The target is a type II toxin-antitoxin mRNA interferase of the RelE/StbE family from Mergibacter septicus, possibly just one domain of it. The site spans a strand and neighbouring helices, and the binder is an antibody Fv.

Target sequence: MKNESNKVQNYVLSKRFKKDITNLSKSHPEILISKRFTEVFNLLINGKPLPEIYKDHALSGNMQGIRDCHIYNDLILLYEIKEDVISFIRLGSHSELFD

Starting design: VH: QVQLQQSGADLVRPGASVKLSCTASGFTFTKSYMHWVKQRPEQGLEWIGRIYPKNGDTKYAPKFQDKATLTADTSSNTAYLQLSSLTSEDTAVYYCGRDDEIISWGQGTTLTVSS VL: DIVMTQSQKLMSTSVGDRVSITCKASQIVSFLLAWYQQKPGQSPKPLIYLVIMRATGVPDRFTGSGSGTDFTLTINNVQSDDLADYFCLQEFSGSLTFGAGTKLELK

This is the structural model for those sequences.
């Protein structure tokens, strides 16, 4: 995955992600400006690799094409990259996203 | 559709208090944060505070902590901004706003504080 | 406290031009950034929310972009009806912070 210096990718937000981010802003607004949260989104939007601590990996099965990363141990971002567009799909705990 | 109808223009004397109103329709009033902002031509928009009408929970900007009191009446779907100890610096247009994914603003109330 | 800076107070343009209005945050902010249009004597009208989402009824010639501390409202094919003040708005923990605004006028 070769990054391009100074390139900003276009991104889109899913309907569910808009709800997820809005709910998080009400319950834990400090997370939205935390170092880990802001770093993950800045790196992804700028097409840069995520550090190992975020445990970024591809999902399989019915979620083929979707990537999972851990902003915090129980705060997961589901996203997808097609060409030069990042789709932010879901944001939440393991139970909210997978149960 | 969201509608916020604010009280009409008011002219008051320094030292007095005033209570501005904002009546809401088109959404569940008890479950929406309501903001108040102040606008002066050369000072831009300043956030005063917000209220959650269901339980009356408020948060104020530090500048307005001792100036403004926010209340809500859920029976009439009306939010209120009370301003105390008025001075010429309180002359402004005041907006209420309903917070959702976007903020929908009322039409504004012009307050003039003049001796 | 987060400060939102719009470095251009006034921008002169012509009908048909492309204009970019910027807003810079004093620290990194997330997706709770919006753009509003305000004409004299009127209340603010929403244009963009969550950095990139157009509000209902906003033409697609208005676009939002940016991340981190740097955010941009772009107006393509400027119309005379677009002459107004434009300001960014950031929300954190229920508190609102406004940019000082950028006035767009005709040359």
């Amino acid at each position: 995955m070769k990054n391009e210096s100074n390139k900003v990718q276009n991104y889109v937000l899913s309907k569910r992600f808009k709800k997820d981010i809005t709910n998080l802003s009400k319950s834990h607004p400090e997370i939205l400006i935390s170092k880990r949260f802001t770093e993950v989104f800045n790196l992804l939007i700028n097409g840069k690799p995520l550090p190992e601590i975020y445990k970024d990996h591809a999902l399989s099965g019915n979620m083929q094409g979707i990537r999972d990363c851990h902003i915090y141990n129980d705060l997961i971002l589901l996203y997808e990259i097609k060409e030069d567009v990042i789709s932010f799909i879901r944001l939440g705990s393991h139970s909210e996203l997978f149960d | 559709q969201v509608q916020l109808q604010q009280s009409g223009a008011d002219l008051v004397r320094p030292g007095a208090s005033v209570k501005l109103s904002c009546t809401a329709s088109g959404f569940t009033f008890t479950k929406s944060y309501m903001h108040w902002v102040k606008q002066r031509p050369e000072q831009g928009l300043e956030w005063i505070g917000r209220i959650y009408p269901k339980n009356g929970d408020t948060k104020y900007a530090p500048k307005f902590q001792d100036k403004a009191t926010l209340t809500a009446d859920t029976s009439s779907n009306t939010a209120y901004l009370q301003l105390s100890s008025l001075t010429s610096e309180d002359t402004a247009v005041y907006y209420c706003g309903r917070d959702d994914e976007i903020i929908s603003w009322g039409q504004g109330t012009t307050l003039t504080v003049s001796s | 406290d987060i400060v939102m800076t719009q470095s251009q107070k006034l921008m002169s343009t012509s009908v048909g031009d492309r204009v970019s209005i910027t807003c810079k945050a004093s620290q990194i902010v997330s997706f709770l950034l919006a753009w509003y249009q305000q004409k004299p004597g009127q209340s603010p009208k929403p244009l963009i929310y969550l950095v990139i989402m157009r509000a209902t009824g906003v033409p697609d010639r208005f676009t939002g972009s940016g991340s981190g501390t740097d955010f941009t409202l772009t107006i393509n094919n400027v119309q005379s009806d677009d002459l107004a003040d434009y300001f960014c708005l950031q929300e954190f923990s229920g508190s609102l912070t406004f940019g000082a605004g950028t006035k767009l006028e005709l040359k």

The strand contributes Y11, V12 and L13, while the helical surface runs from K18 to F41. Binder residues carry H: or L: for the heavy or light chain, each numbered sequentially; unprefixed residues belong to the target. Structures and effects all come from computational prediction, not experiment. Each round modifies the reference, the best design so far.

Problem 1. What do L:F92L and L:S93F do together in CDR-L3?

Solution. Predicted affinity increases, and both are kept. L:F93 takes over the P29, E30 and I33 patch from L:F92, where serine reached only P29. L:L92 retains I33, and L:Y49 gains a hydrogen bond to K18. The ring may fit better one position along, though neither change is tested alone.

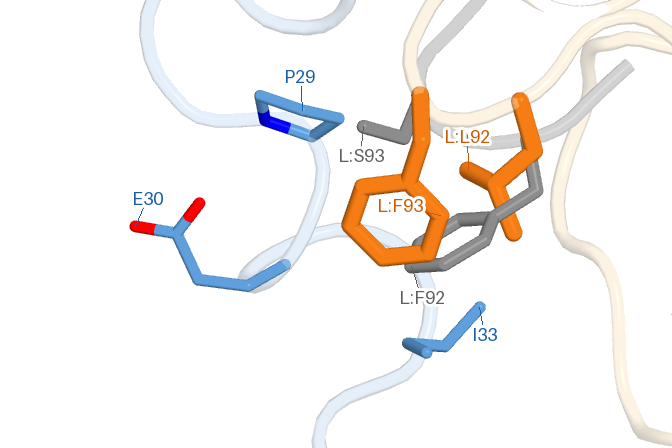
L:F92L and L:S93F beside P29, E30 and I33, with old side chains gray, new ones orange and target residues blue. Only one of the repeated predictions is pictured each time, with dashes for its possible hydrogen bonds; the text follows the consensus of the predictions, so the two can differ.

Problem 2. How does L:I52T fare alongside L:F93L?

Solution. Computed binding goes down, so the reference stands. Threonine keeps Y11 but loses V12 and L13, while leucine touches the same residues as L:F93. L:S30 also loses a hydrogen bond to the L32 backbone. Either smaller side chain could be responsible.

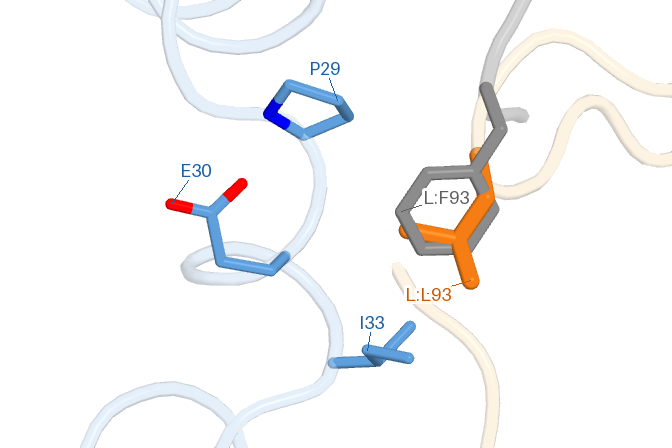
L:F93L with P29, E30 and I33.

Problem 3. What follows from H:D57E in CDR-H2?

Solution. The variant comes out behind in the prediction and is dropped. Neither acid touches the target consistently, so contacts offer no explanation.

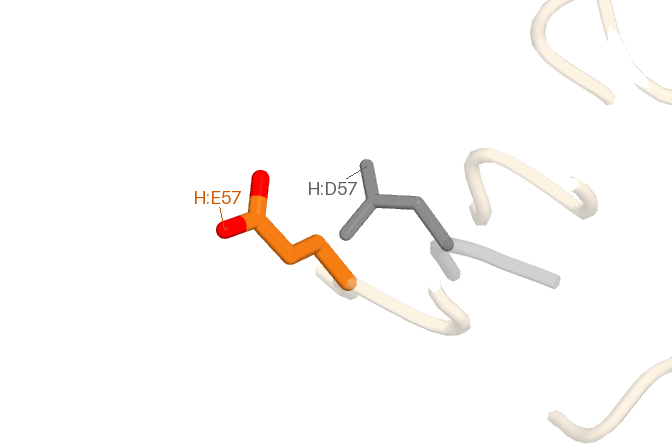
H:D57E, with no target residue near enough to draw.

Problem 4. What is the effect of L:S30F with L:V51G?

Solution. The predicted effect is strongly negative, with no reliable placement of the antibody, and both are discarded. L:S30 lay against L32 and F37 and hydrogen-bonded to the L32 backbone; L:V51 only grazed Y11. Phenylalanine lacks the hydroxyl and may crowd the helix, while glycine could loosen CDR-L2.

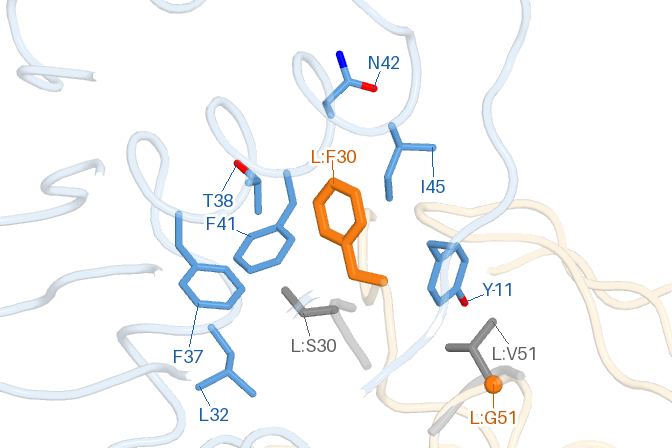
L:S30F and L:V51G amid Y11, L32, F37, T38, F41, N42 and I45.

Problem 5. What happens with L:V51I and L:M53Q in CDR-L2?

Solution. Computed binding goes up, and both enter the reference. Isoleucine, like valine, hardly reaches Y11. Glutamine gives up methionine's L13 contact but hydrogen-bonds to K18, plausibly because its amide oxygen suits the lysine's charged tip. The pair gains despite losing the L:Y49 bond to K18, the L:G66 backbone bond to Y11 and the L:I28 contact with T38.

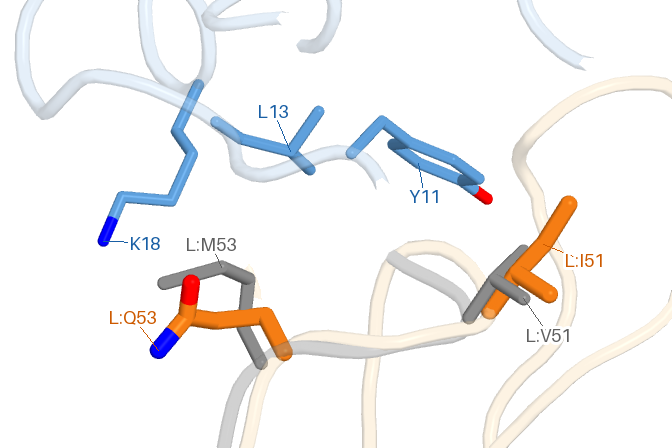
L:M53Q and L:V51I near Y11, L13 and K18.

Problem 6. How does H:E101W combined with L:F31I compare?

Solution. Predicted affinity decreases sharply, and neither is retained. In CDR-H3, glutamate touched K18 and T22 and hydrogen-bonded to the K19 backbone; tryptophan meets only I21. L:I31 keeps F37 and F41 but loses I21. The antibody shifts, breaking the salt bridge from H:D99 to K26 and the contacts of L:L32 with S25 and L:L50 with K18. Either change might cause this.

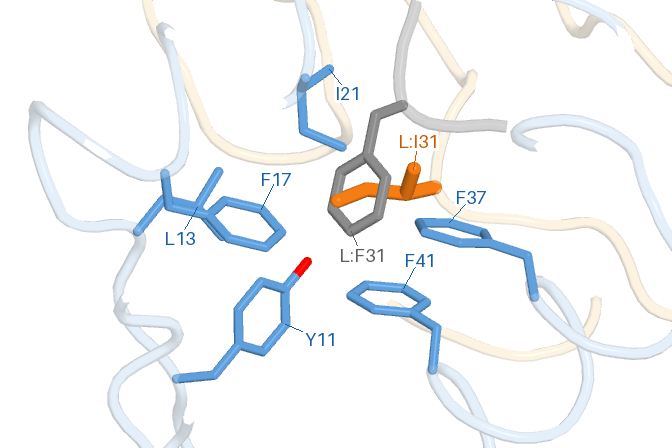
L:F31I among Y11, L13, F17, I21, F37 and F41.

Problem 7. What does L:I52T do alone?

Solution. Predicted affinity is essentially unchanged, and isoleucine stays. It rests against Y11 and L13, whereas the smaller, polar threonine merely brushes Y11. L:Q53 picks up L13, perhaps compensating in part.

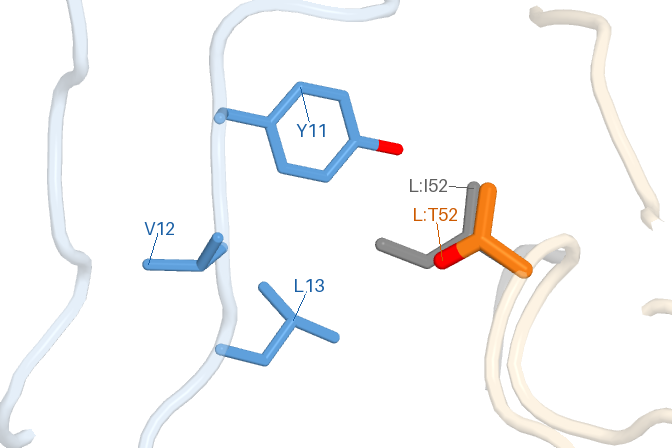
L:I52T beside Y11, V12 and L13.

Problem 8. What comes of pairing L:L50M with L:I52F?

Solution. The pair comes out far behind in the prediction and is set aside. Position L:50 still meets L13, K18 and I21, and L:52 still meets Y11 and L13. Elsewhere, L:Y49 replaces L:Q53 in bonding to K18, H:D99 loses its K26 salt bridge, and H:E101 loses T22. The longer or bulkier side chains may nudge the heavy chain away.

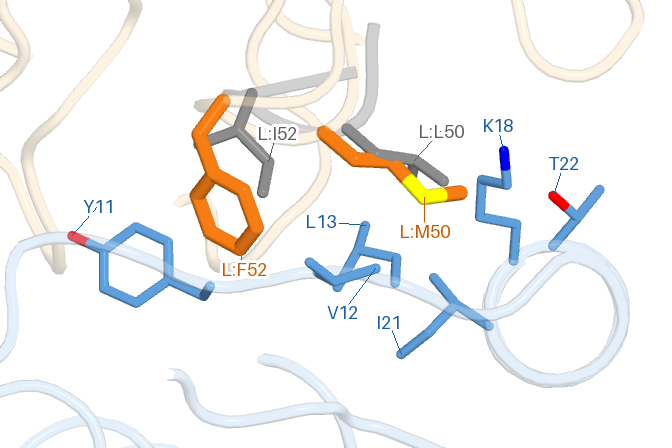
L:L50M and L:I52F with Y11, V12, L13, K18, I21 and T22.

Problem 9. What does H:D57E do on the present reference?

Solution. The predicted effect is positive, and the change is carried forward. Again neither residue makes a lasting target contact. The reversal from round 3 could reflect the altered CDR-L2 or variability in the prediction.

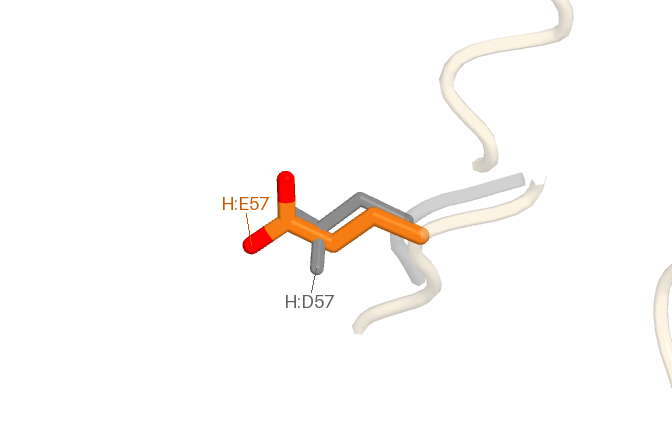
H:D57E, with no target residue within drawing distance.

Problem 10. How do H:T30S and L:I52T perform together?

Solution. Computed binding goes down, leaving the reference as it is. Position H:30, in CDR-H1, has no steady contact with either side chain. L:T52 again cedes L13 to L:Q53 and scarcely touches Y11, making it the more visible suspect.

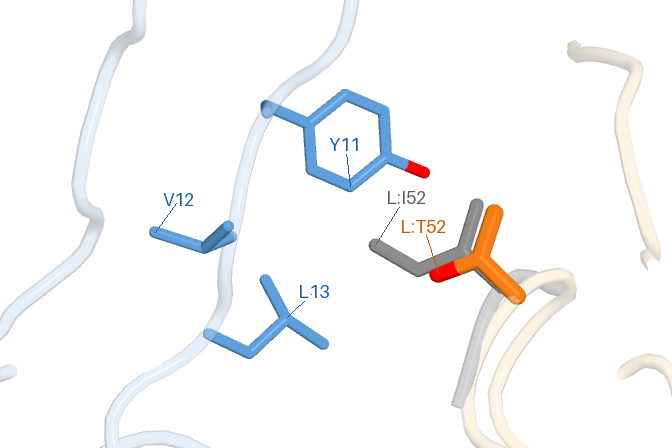
L:I52T next to Y11, V12 and L13.

Problem 11. What about L:I52T by itself on this reference?

Solution. Predicted affinity decreases, so L:I52 remains. Contacts change just as in round 7, leaving the different outcome unexplained. Threonine is neutral at best across these rounds, suggesting that the strand prefers isoleucine's larger nonpolar surface.

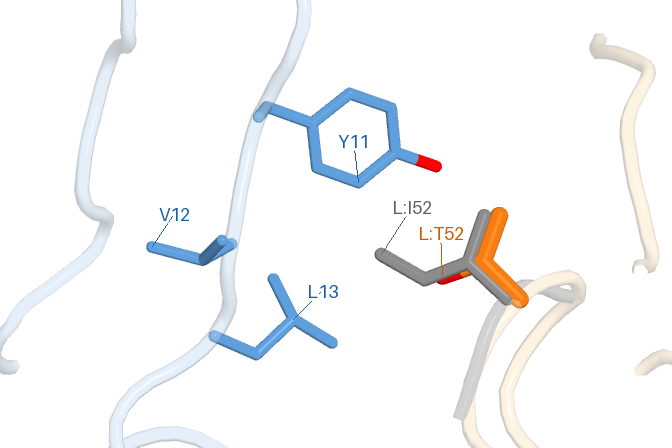
L:I52T and the target's Y11, V12 and L13.

Problem 12. What results from L:L50E?

Solution. The predicted effect is severely negative: the model finds no dependable binding arrangement, and leucine stays. It sits against L13, K18 and I21. Although lysine might seem to invite an acid, glutamate probably buries a charge between the hydrophobic L13 and I21.

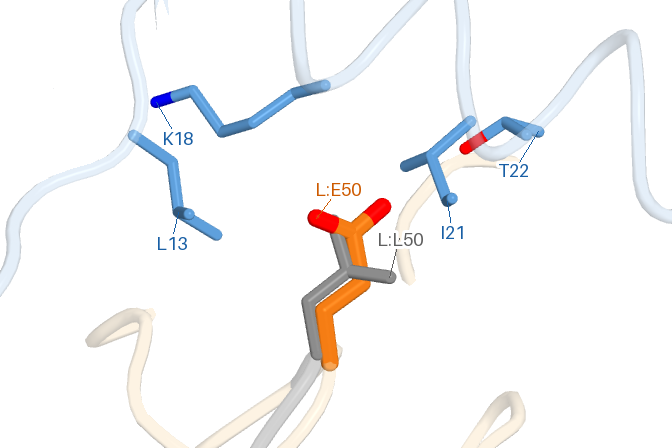
L:L50E laid onto the earlier design's pose, with L13, K18, I21 and T22.

Problem 13. How does the design respond to L:F31V with L:Q53Y?

Solution. Computed binding goes down steeply, the docking becomes uncertain, and both are rejected. L:F31 spanned I21, F37 and F41, a surface valine is probably too small to cover. Tyrosine also removes the amide bonding to K18. Both rounds that shrink L:F31 fare badly, but neither isolates it.

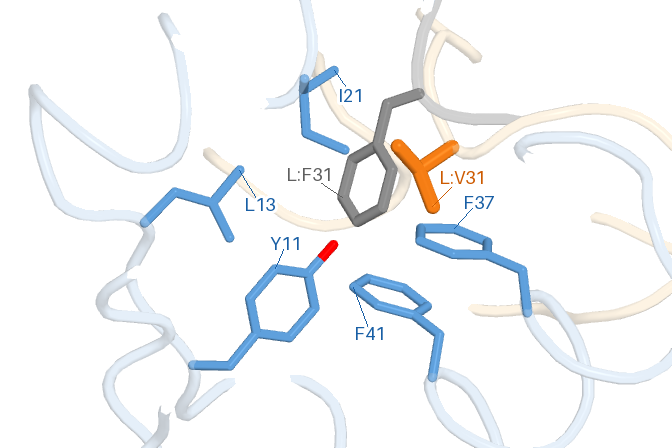
L:F31V among Y11, L13, I21, F37 and F41.

Problem 14. What does L:L32Q do in CDR-L1?

Solution. It comes out ahead in the prediction and joins the reference. Glutamine preserves leucine's contacts with S25 and the target's L32 while adding a hydrogen bond to S25, the likely source of the gain. L:F31 also reaches Y11, while L:L92 loses I33.

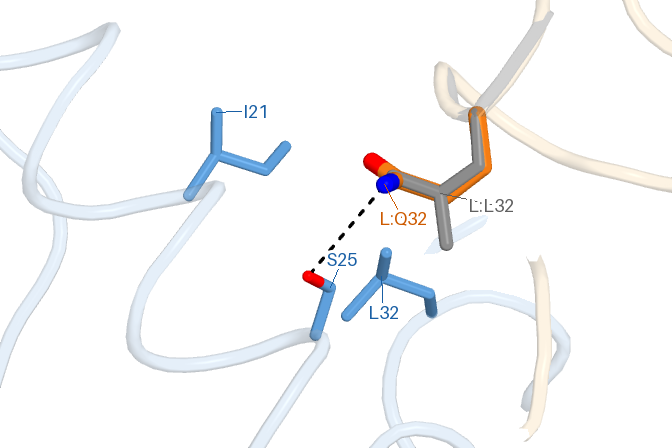
L:L32Q near the target's I21, S25 and L32.

Problem 15. What is the outcome of L:S30P with the framework change L:Y49N?

Solution. Predicted affinity decreases greatly, and neither is adopted. Proline cannot donate serine's hydrogen bond and leaves L32 for F37 and T38. Asparagine loses tyrosine's contact with K18, and H:E101 loses both K18 and its K19 backbone bond. L:I28 trades I33 for T38, and L:F31 gains L13 and F17, but this apparently cannot offset the losses.

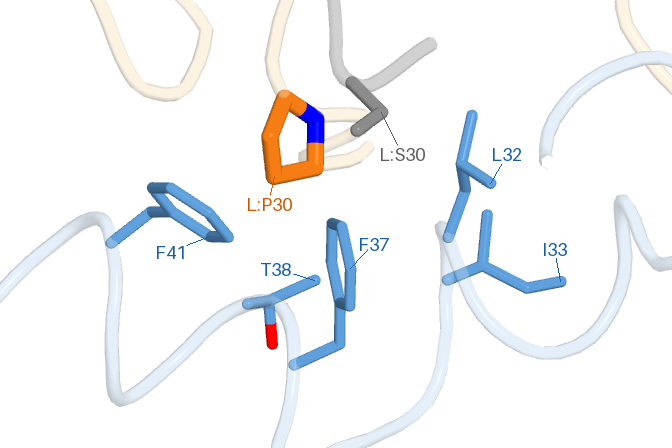
L:S30P with L32, I33, F37, T38 and F41.

The best design is the reference from round 14, carrying H:D57E, L:L32Q, L:V51I, L:M53Q, L:F92L and L:S93F. It comes out far ahead of the start in the prediction, with a confidently modelled interface.

Final design: VH: QVQLQQSGADLVRPGASVKLSCTASGFTFTKSYMHWVKQRPEQGLEWIGRIYPKNGETKYAPKFQDKATLTADTSSNTAYLQLSSLTSEDTAVYYCGRDDEIISWGQGTTLTVSS VL: DIVMTQSQKLMSTSVGDRVSITCKASQIVSFQLAWYQQKPGQSPKPLIYLIIQRATGVPDRFTGSGSGTDFTLTINNVQSDDLADYFCLQELFGSLTFGAGTKLELK

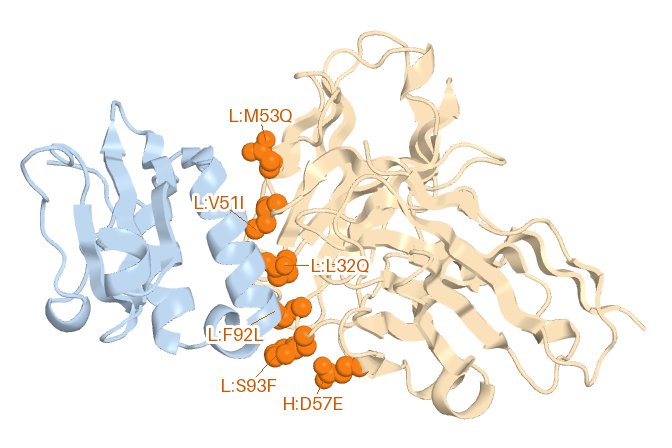
The final complex, with the target pale blue, the binder pale orange and side chains that differ from the start as orange spheres.

The predictions favor a hydrophobic centre supplied by the light chain: aromatic L:F31 against Y11, I21, F37 and F41, and aliphatic L:L50 and L:I52 around L13. Nearby, L:F93 covers P29, E30 and I33, with L:L92 against L32.

Around that centre, they favor well-placed polar partners: small L:S30 for the L32 backbone, L:Q32 for S25, and L:Q53 for K18, supported by L:Y49. The heavy chain contributes acids, H:D99 for K26 and H:E101 for the K19 backbone, with H:Y33 also against K26.

The clearest thing to avoid is an acid at L:50, and threonine at L:52 offers no predicted benefit. Evidence from paired changes also argues against shrinking L:F31, enlarging L:I52, or replacing L:S30, L:Y49 or H:E101 with side chains that give up their contacts.